# Editing a nanobody against thioredoxin

The target is thioredoxin: MERFEDLITSNIPVLVDFFAEWCGPCKAMKPILEELKGIKGEKVRIVKVDVDKHKEIAAYYQIQSVPTLMIFKNGKQLWRQSGVMRANDLSTILAQYE

The starting nanobody, numbered sequentially along the chain: EVKLVESGGGLVQPGGSLRLSCAASGFTFSSYAMAWYRQTPGKQRDLVADISSSGSTYYGDSVKGRFTISRDNTKNTVYLQMNSLKPEDTAVYYCTAEPEDNGIYLFDQPSWGQGTQVTVSS

Backbone model:
Amino acid sequence: MERFEDLITSNIPVLVDFFAEWCGPCKAMKPILEELKGIKGEKVRIVKVDVDKHKEIAAYYQIQSVPTLMIFKNGKQLWRQSGVMRANDLSTILAQYE
Amino acid sequence: EVKLVESGGGLVQPGGSLRLSCAASGFTFSSYAMAWYRQTPGKQRDLVADISSSGSTYYGDSVKGRFTISRDNTKNTVYLQMNSLKPEDTAVYYCTAEPEDNGIYLFDQPSWGQGTQVTVSS
Repeated sequence: MERFEDLITSNIPVLVDFFAEWCGPCKAMKPILEELKGIKGEKVRIVKVDVDKHKEIAAYYQIQSVPTLMIFKNGKQLWRQSGVMRANDLSTILAQYE
Repeated sequence: EVKLVESGGGLVQPGGSLRLSCAASGFTFSSYAMAWYRQTPGKQRDLVADISSSGSTYYGDSVKGRFTISRDNTKNTVYLQMNSLKPEDTAVYYCTAEPEDNGIYLFDQPSWGQGTQVTVSS
């Protein structure tokens, strides 16, 4: 499988969901990400990262709470926010980088 | 090469049960998240249930309490036990595998099986 550093070089927006299995609010993101995929289809790639299995990535991006959402395109971090978000809000944000 | 082969579908009366199986090959099964999706003609795919490599499960609201996802890493197989079936459960059921490298998941690009038809009709 591609390394995380390679995944974020995509020429379409990559939404990254940093999560942990112990995180209750993180479970709310799963149905939201499915709704978002239904809205955006091929206009977004969605990647989830378990912060406990990738402490080095979590430290590099200074992930201090979960869930934390980030958008990458062409290797650049374009946006980030901590907390659960609605699919429509994410769709609107993603449209800015398409 | 990833291969997923679903089986166990068929015609069943409302209230009945079916057990779907998905045999997997071509990857390290214990390191993949597995899921069942379903699709009716003209509609988008719905997540039915998933199970992480560590065994954590998630169920869609319409099936919670009636369906059970499980995995057997010794047989490279994921199962969906479907009880109390309703006509609205009629769909093609797809097994999926999400490529995972130790906690990194490609949520929007799973490998898909060919599907197995489940029809719930009186």

Every structure and every effect on binding described here comes from computation rather than experiment.

## D to Y at position 108

D to Y at position 108 is flagged as probably looser than the parent sequence in the prediction. The binder's D108, in CDR3, rests against target K37, R45 and I46 and makes a backbone hydrogen bond to K37. The mutant cannot be placed reliably on the target, which suggests that a bulky neutral ring is a poor substitute for a small acid beside these basic residues.

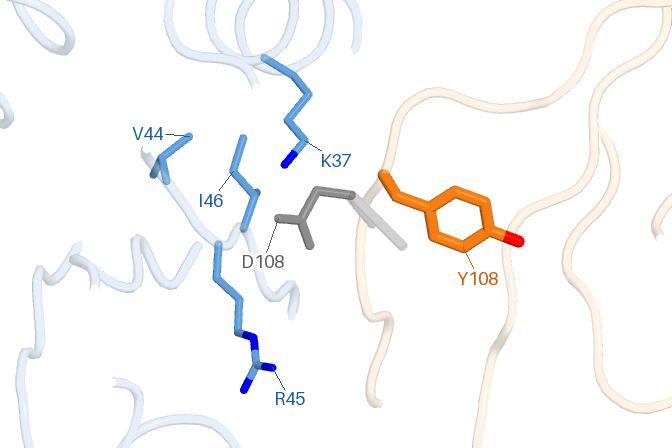
D to Y at binder position 108, with the old side chain gray, the new one orange, and target K37, R45 and I46 blue. Dashes in these pictures mark polar contacts in a single prediction; a bond that most other predictions lack is treated as absent in the text.

## E to Q at position 98

E to Q at position 98 appears to have no real effect on predicted binding. Neither the acid nor the amide at this CDR3 position keeps a lasting contact with the target. Binder Y37 gains a hydrogen bond and packing with target E34, to no net benefit, and the parent sequence stands.

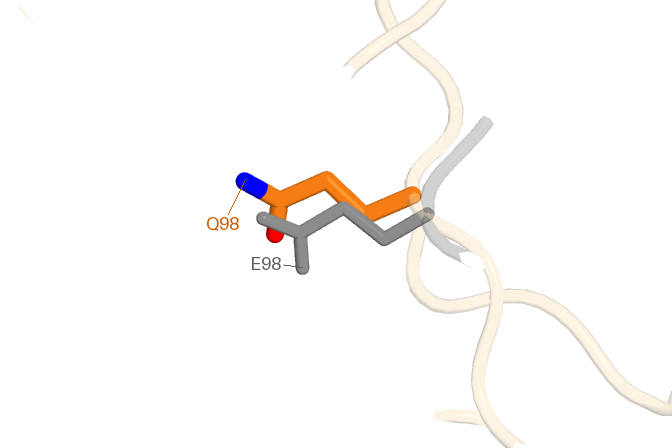
E to Q at binder position 98, with no target residue near enough to draw.

## G to R at position 103 and D to Q at position 108

The mutant with G to R at position 103 and D to Q at position 108, set against the parent sequence, is a weaker predicted binder. In the parent, G103 in CDR3 pairs its backbone with that of target D50, while D108 lies against target K37, R45 and I46. The mutant has no dependable binding arrangement, and neither edit can be blamed individually.

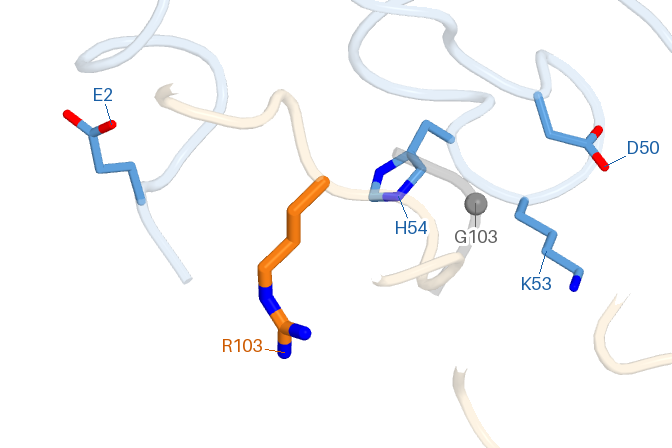
G to R at binder position 103, laid onto the parent's pose, with target D50, K53 and H54.

## D to R at position 101

The mutant with D to R at position 101 shows essentially unchanged binding in the model. Both side chains at this CDR3 position lean against target M1. Since reversing the charge makes little difference, that contact probably does not depend on charge. The edit is not kept.

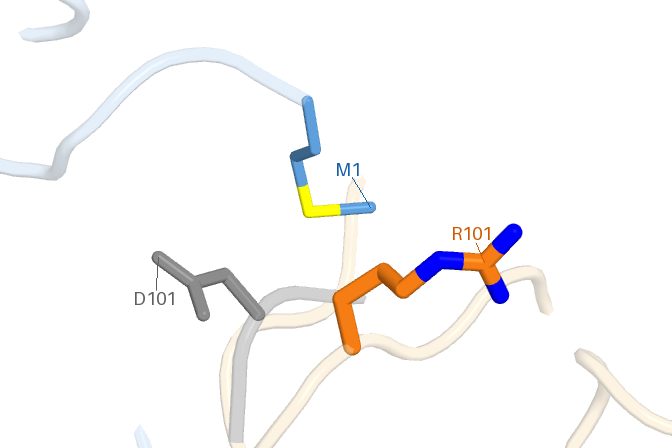
D to R at binder position 101, beside target M1.

## F to G at position 107

If F to G at position 107 is introduced, the predicted verdict is a large improvement in binding. The binder's F107, in CDR3, lies against target L33, E34, I46 and K48. Glycine gives up that packing but retains the backbone hydrogen bond with I46. Elsewhere, target K53 trades a salt bridge with binder E100 for a hydrogen bond with binder S54.

These contacts do not readily explain so large a gain. The ring may crowd the interface, with glycine letting the loop settle more comfortably. This mutant becomes the parent sequence.

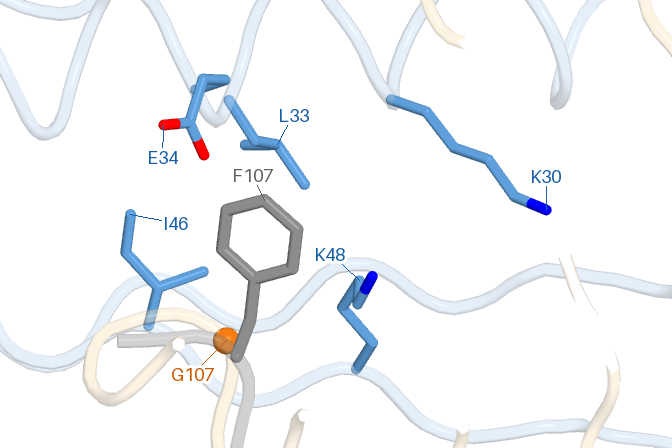
F to G at binder position 107, among target L33, E34, I46 and K48.

## E to Q at position 98, on the G107 parent

Swapping in E to Q at position 98 is predicted to leave the nanobody a much weaker binder. With G107 in place, binder E98 forms a salt bridge with target K48. Glutamine lacks the charge for that pairing, which may be why the mutant finds no reliable placement. An edit that was neutral earlier can matter once its surroundings change.

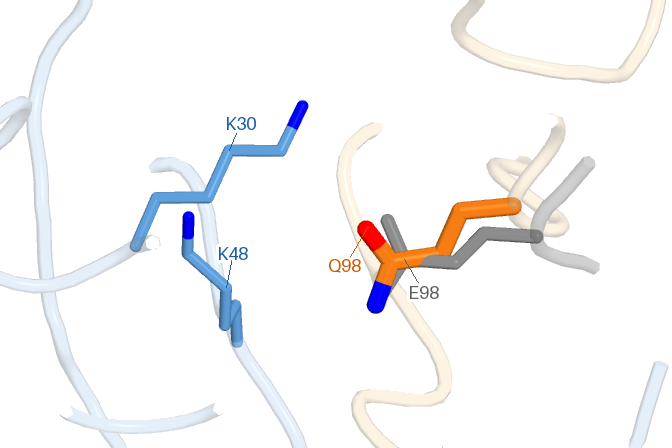
E to Q at binder position 98, near target K30 and K48.

## Y to A at position 58

The prediction flags Y to A at position 58 as probably indistinguishable from the parent sequence. The binder's Y58, in CDR2, rests on target K27, whereas alanine touches target E21 instead. The ring therefore seems dispensable, but removing it brings no gain, and Y58 stays.

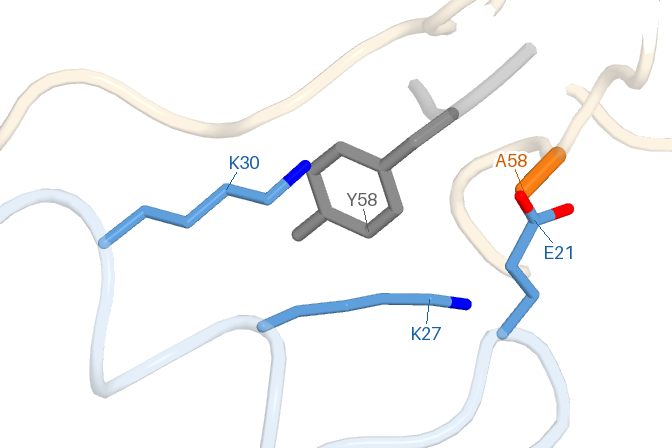
Y to A at binder position 58, with target E21, K27 and K30.

## D to F at position 108

D to F at position 108 appears to impair predicted binding severely. In this parent, D108 forms a salt bridge with target R45 and a backbone hydrogen bond with target I46, while still touching target K37. Phenylalanine cannot supply the charge, and no trustworthy complex emerges. As with tyrosine, a neutral aromatic ring seems ill suited to this basic patch.

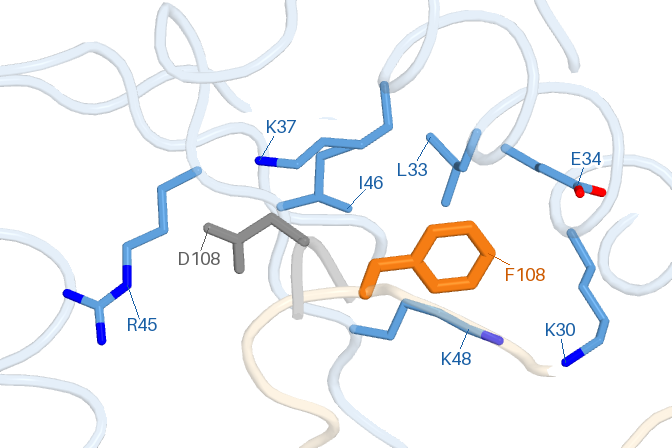
D to F at binder position 108, with target K37, R45 and I46.

## Q to G at position 109

Set against the parent sequence, the mutant with Q to G at position 109 is a much weaker predicted binder. The binder's Q109, in CDR3, only grazes target R45, and glycine makes no lasting contact. Binder P110 gains contact with target E34, but binder D108 loses its salt bridge and packing with R45, and binder I104 leaves target M1. Q109 may therefore help by holding its neighbours in position.

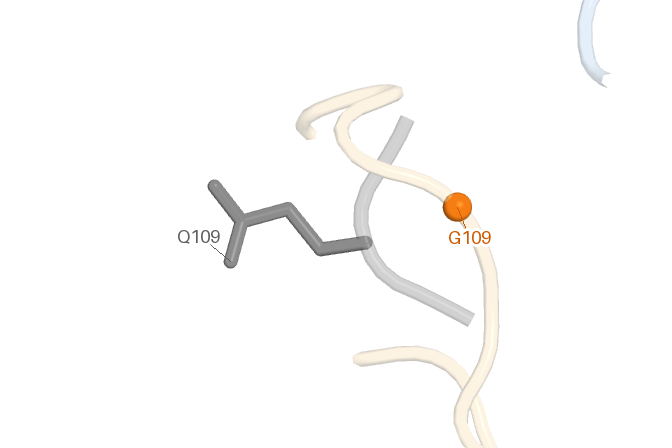
Q to G at binder position 109, with the parent laid onto the new pose and no target residue near enough to draw.

## P to T at position 110

The mutant with P to T at position 110 shows better predicted binding. Proline at this CDR3 position merely brushes target E34, whereas threonine sits against it and forms a hydrogen bond. A small hydroxyl donor suits a carboxylate, and this plausibly outweighs the lost hydrogen bond between binder S54 and target K53. The parent sequence now carries G107 and T110.

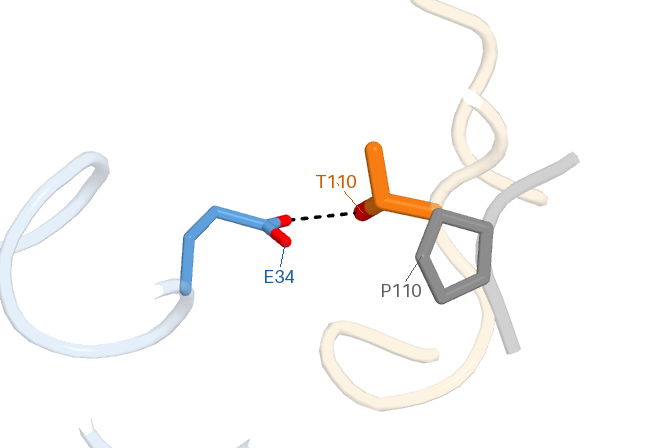
P to T at binder position 110, beside target E34.

## Y to W at position 58 and G to H at position 103

If Y to W at position 58 and G to H at position 103 are introduced, the expected verdict for binding is little or no change. Binder W58 rests on target K27 as tyrosine does. Binder H103 keeps the backbone bond with target D50 and adds contact with target K53. Perhaps offsetting this, binder I104 loses contact with target V49, and binder D108 loses its backbone pairing with target I46. Neither edit is kept.

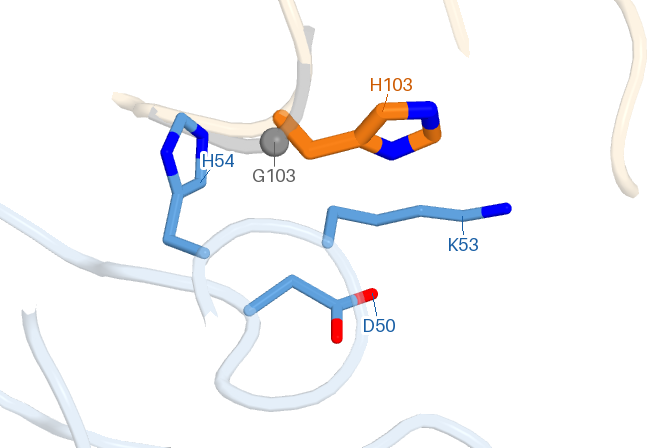
G to H at binder position 103, with target D50, K53 and H54.

## E to Q at position 98 and D to E at position 101

Swapping in E to Q at position 98 and D to E at position 101 is predicted to make the nanobody a stronger binder. Binder Q98 replaces the salt bridge to target K48 with hydrogen bonds to target E34 and K48. Binder E101 touches target M1, as aspartate does.

An amide both donates and accepts hydrogen bonds, so it can link an acid and a base. The edit at 98 was neutral in one parent and very harmful in another, so this arrangement may depend on T110 or E101, and neither new edit earns sole credit. Both join the parent sequence.

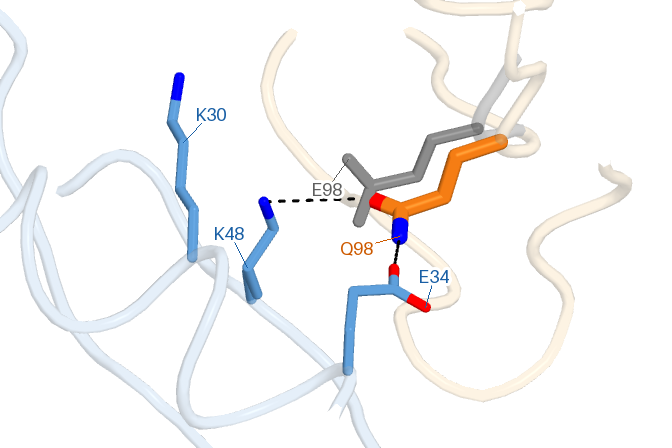
E to Q at binder position 98, with target K30, E34 and K48.

## G to N at position 103

G to N at position 103 is flagged as probably far looser than the parent sequence in the model. Binder G103 bonds through its backbone to target D50, while the mutant has no reliable placement. Size alone is an unlikely cause, since histidine was tolerated alongside W58 in an earlier parent. The contacts do not explain the difference.

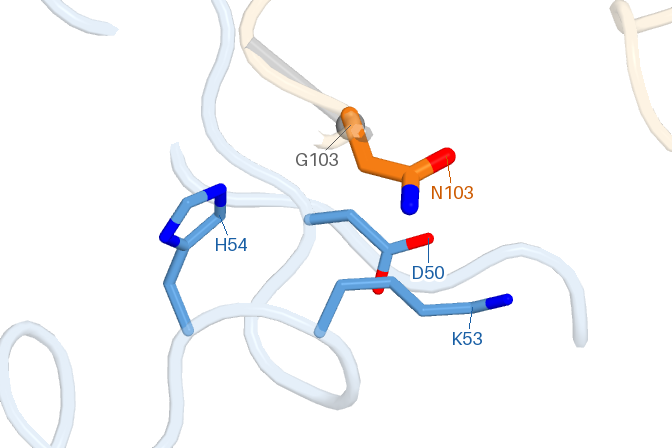
G to N at binder position 103, with target D50, K53 and H54.

## G to K at position 107

G to K at position 107 appears to weaken modelled binding greatly. Lysine keeps the backbone bond with target I46, lies against that residue and adds a salt bridge with target E34. Binder Y37 and Y58 also gain contacts, with target E34 and K30 respectively.

However, binder Q98 loses its hydrogen bond to E34, binder L47 leaves K30, and binder I104 leaves target M1. As with phenylalanine, a large side chain here seems to disturb more than it contributes.

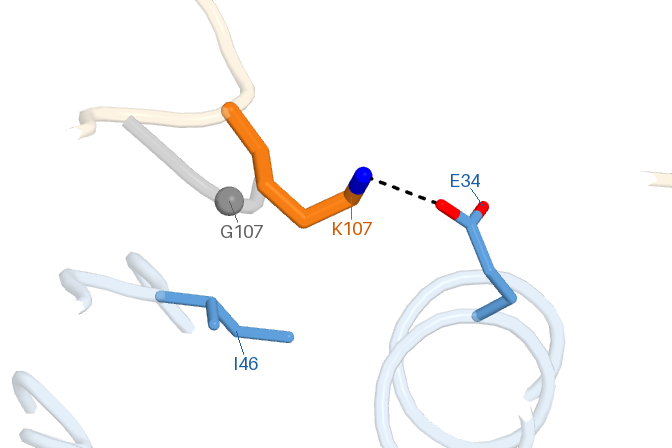
G to K at binder position 107, with target E34 and I46.

## I to W at position 104 and Y to M at position 105

Compared with the parent sequence, the mutant with I to W at position 104 and Y to M at position 105 is a far weaker predicted binder. In the parent's CDR3, I104 nestles against target M1, V49 and H54. Binder Y105 lies against target F19 and K48 and pairs with the K48 backbone. The mutant cannot be positioned with confidence, suggesting that hydrophobic character is not enough and that shape matters at one or both sites.

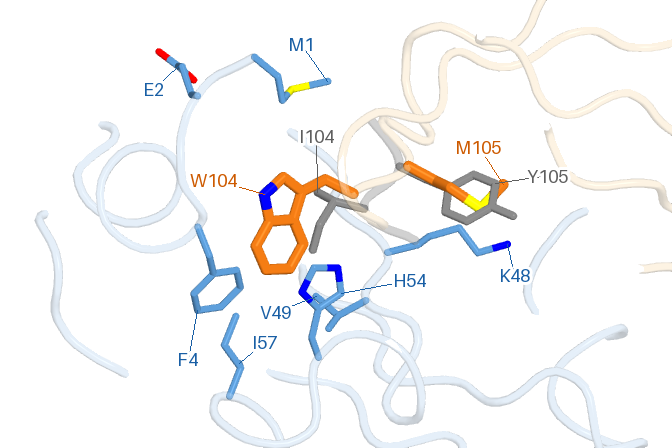
I to W at binder position 104 and Y to M at 105, with target M1, K48, V49 and H54.

## Y to R at position 58

The mutant with Y to R at position 58 shows much poorer predicted binding. Binder Y58 rests on target K27, but the mutant adopts a different pose. There, R58 hydrogen-bonds to the backbones of target D6 and T9 and sits near the like charges of target R3 and R45. Since alanine and tryptophan were tolerated, positive charge is a likelier problem than size, perhaps through repulsion from K27 in the original pose.

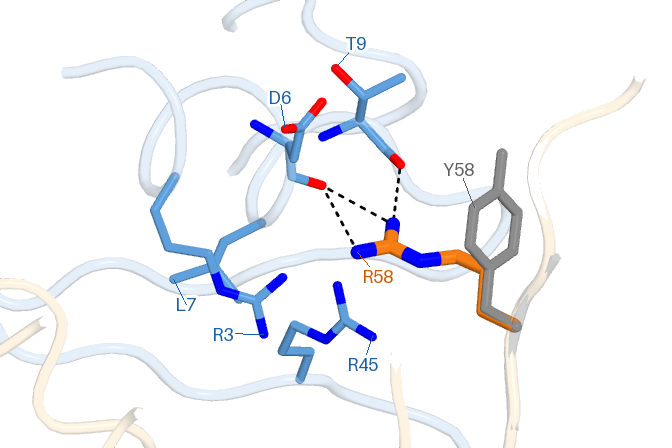
Y to R at binder position 58, with the parent laid onto the new pose near target R3, D6, T9 and R45.

## T to R at position 110

If T to R at position 110 is introduced, the computed verdict is a large loss of binding. Arginine replaces threonine's hydrogen bond and packing with a salt bridge to the same target residue, E34. Binder Q98 and W112 lose their contacts with E34, and binder I104 loses target V49. The long side chain seems to break up a network that compact threonine fits into.

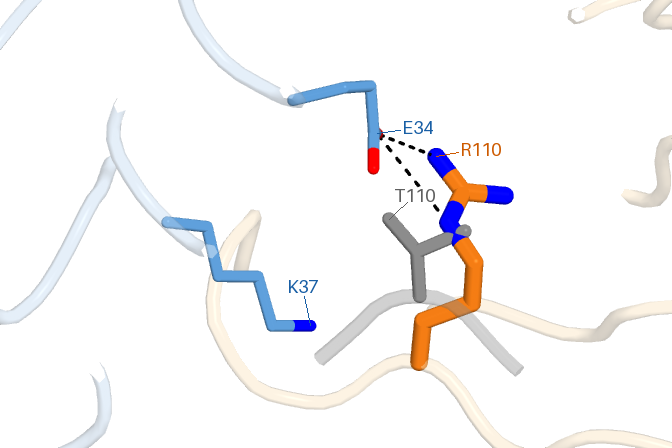
T to R at binder position 110, with target E34 and K37.

## I to E at position 104 and Y to F at position 105

Swapping in I to E at position 104 and Y to F at position 105 is expected to leave a much weaker binder. No dependable complex emerges. Glutamate puts a charge where isoleucine meets target M1, V49 and H54, and phenylalanine removes the hydroxyl from the ring beside target F19 and K48. Charge in a largely nonpolar spot is a plausible cause, but the edits are not tested separately.

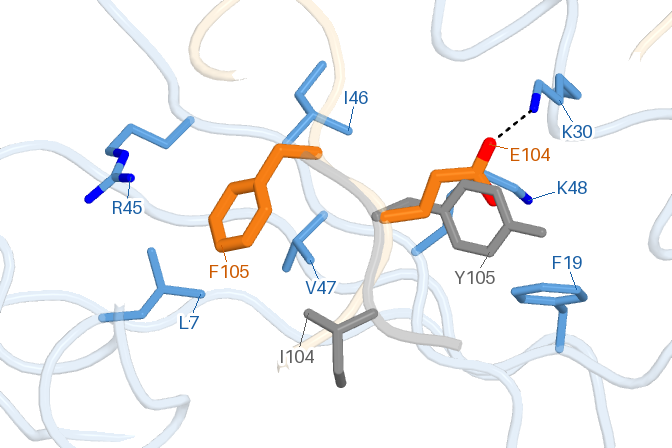
I to E at binder position 104 and Y to F at 105, with target L7, F19, V47 and K48.

## Y to R at position 105 and D to E at position 108

The prediction flags Y to R at position 105 with D to E at position 108 as probably far looser than the parent sequence. The pose changes. Binder R105 pairs with the backbones of target I46 and K48 and touches target V47, but it loses tyrosine's contact with target F19 and approaches the like charge of target R45. Binder E108 lies against target H54, giving up aspartate's contacts with target K37, R45 and I46. Either edit could drive the shift, and neither is kept.

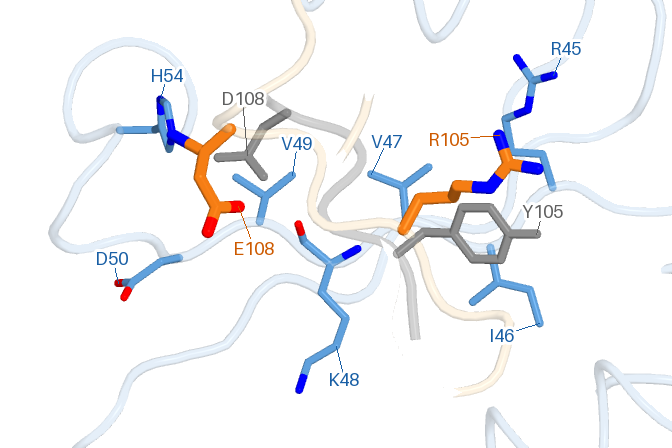
Y to R at binder position 105 and D to E at 108, with the parent laid onto the new pose near target R45, I46, K48 and H54.

## The resulting design

The best design carries E to Q at position 98, D to E at position 101, F to G at position 107 and P to T at position 110. It is predicted to bind far better than the starting nanobody, and its interface is modelled with confidence.

Its sequence is: EVKLVESGGGLVQPGGSLRLSCAASGFTFSSYAMAWYRQTPGKQRDLVADISSSGSTYYGDSVKGRFTISRDNTKNTVYLQMNSLKPEDTAVYYCTAQPEENGIYLGDQTSWGQGTQVTVSS

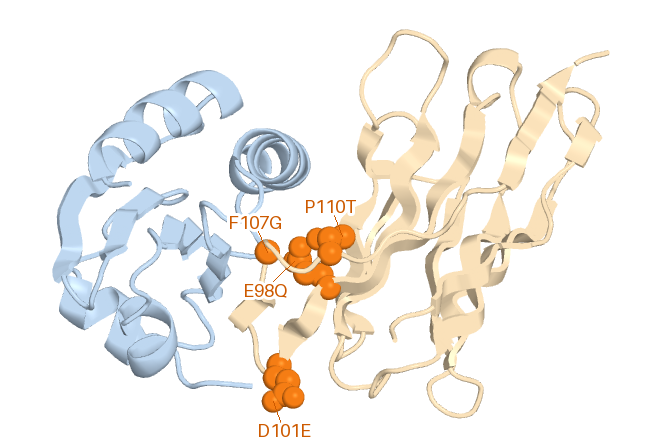
The whole final complex, with the target pale blue, the binder pale orange and the side chains that differ from the start as orange spheres.

## What thioredoxin wants from a binder

The predictions favor an interface carried by CDR3, with binder positions 103, 105, 107 and 108 pairing their backbones with target D50, K48 and I46. Nonpolar I104 and L106 and aromatic Y105 supply the binder's packing. Glycine is the best residue tried at 107, and aspartate at 108 suits the basic patch of target K37 and R45. Binder Q109 and G103 are worth retaining, although histidine at 103 was tolerated in one combination.

Around target E34, the predictions favor neutral hydrogen-bonding partners: threonine at 110 and, with T110 and E101 present, glutamine at 98. Outside CDR3, binder D50 keeps a salt bridge with target K30, though no mutant tests it. Binder positions 58 and 101 accept more variety.

The predictions disfavor aromatic rings at binder position 108, arginine at 58, and the paired replacements tried at 104 and 105. They also disfavor long basic side chains at 107 and 110, where a new salt bridge comes at the expense of surrounding contacts.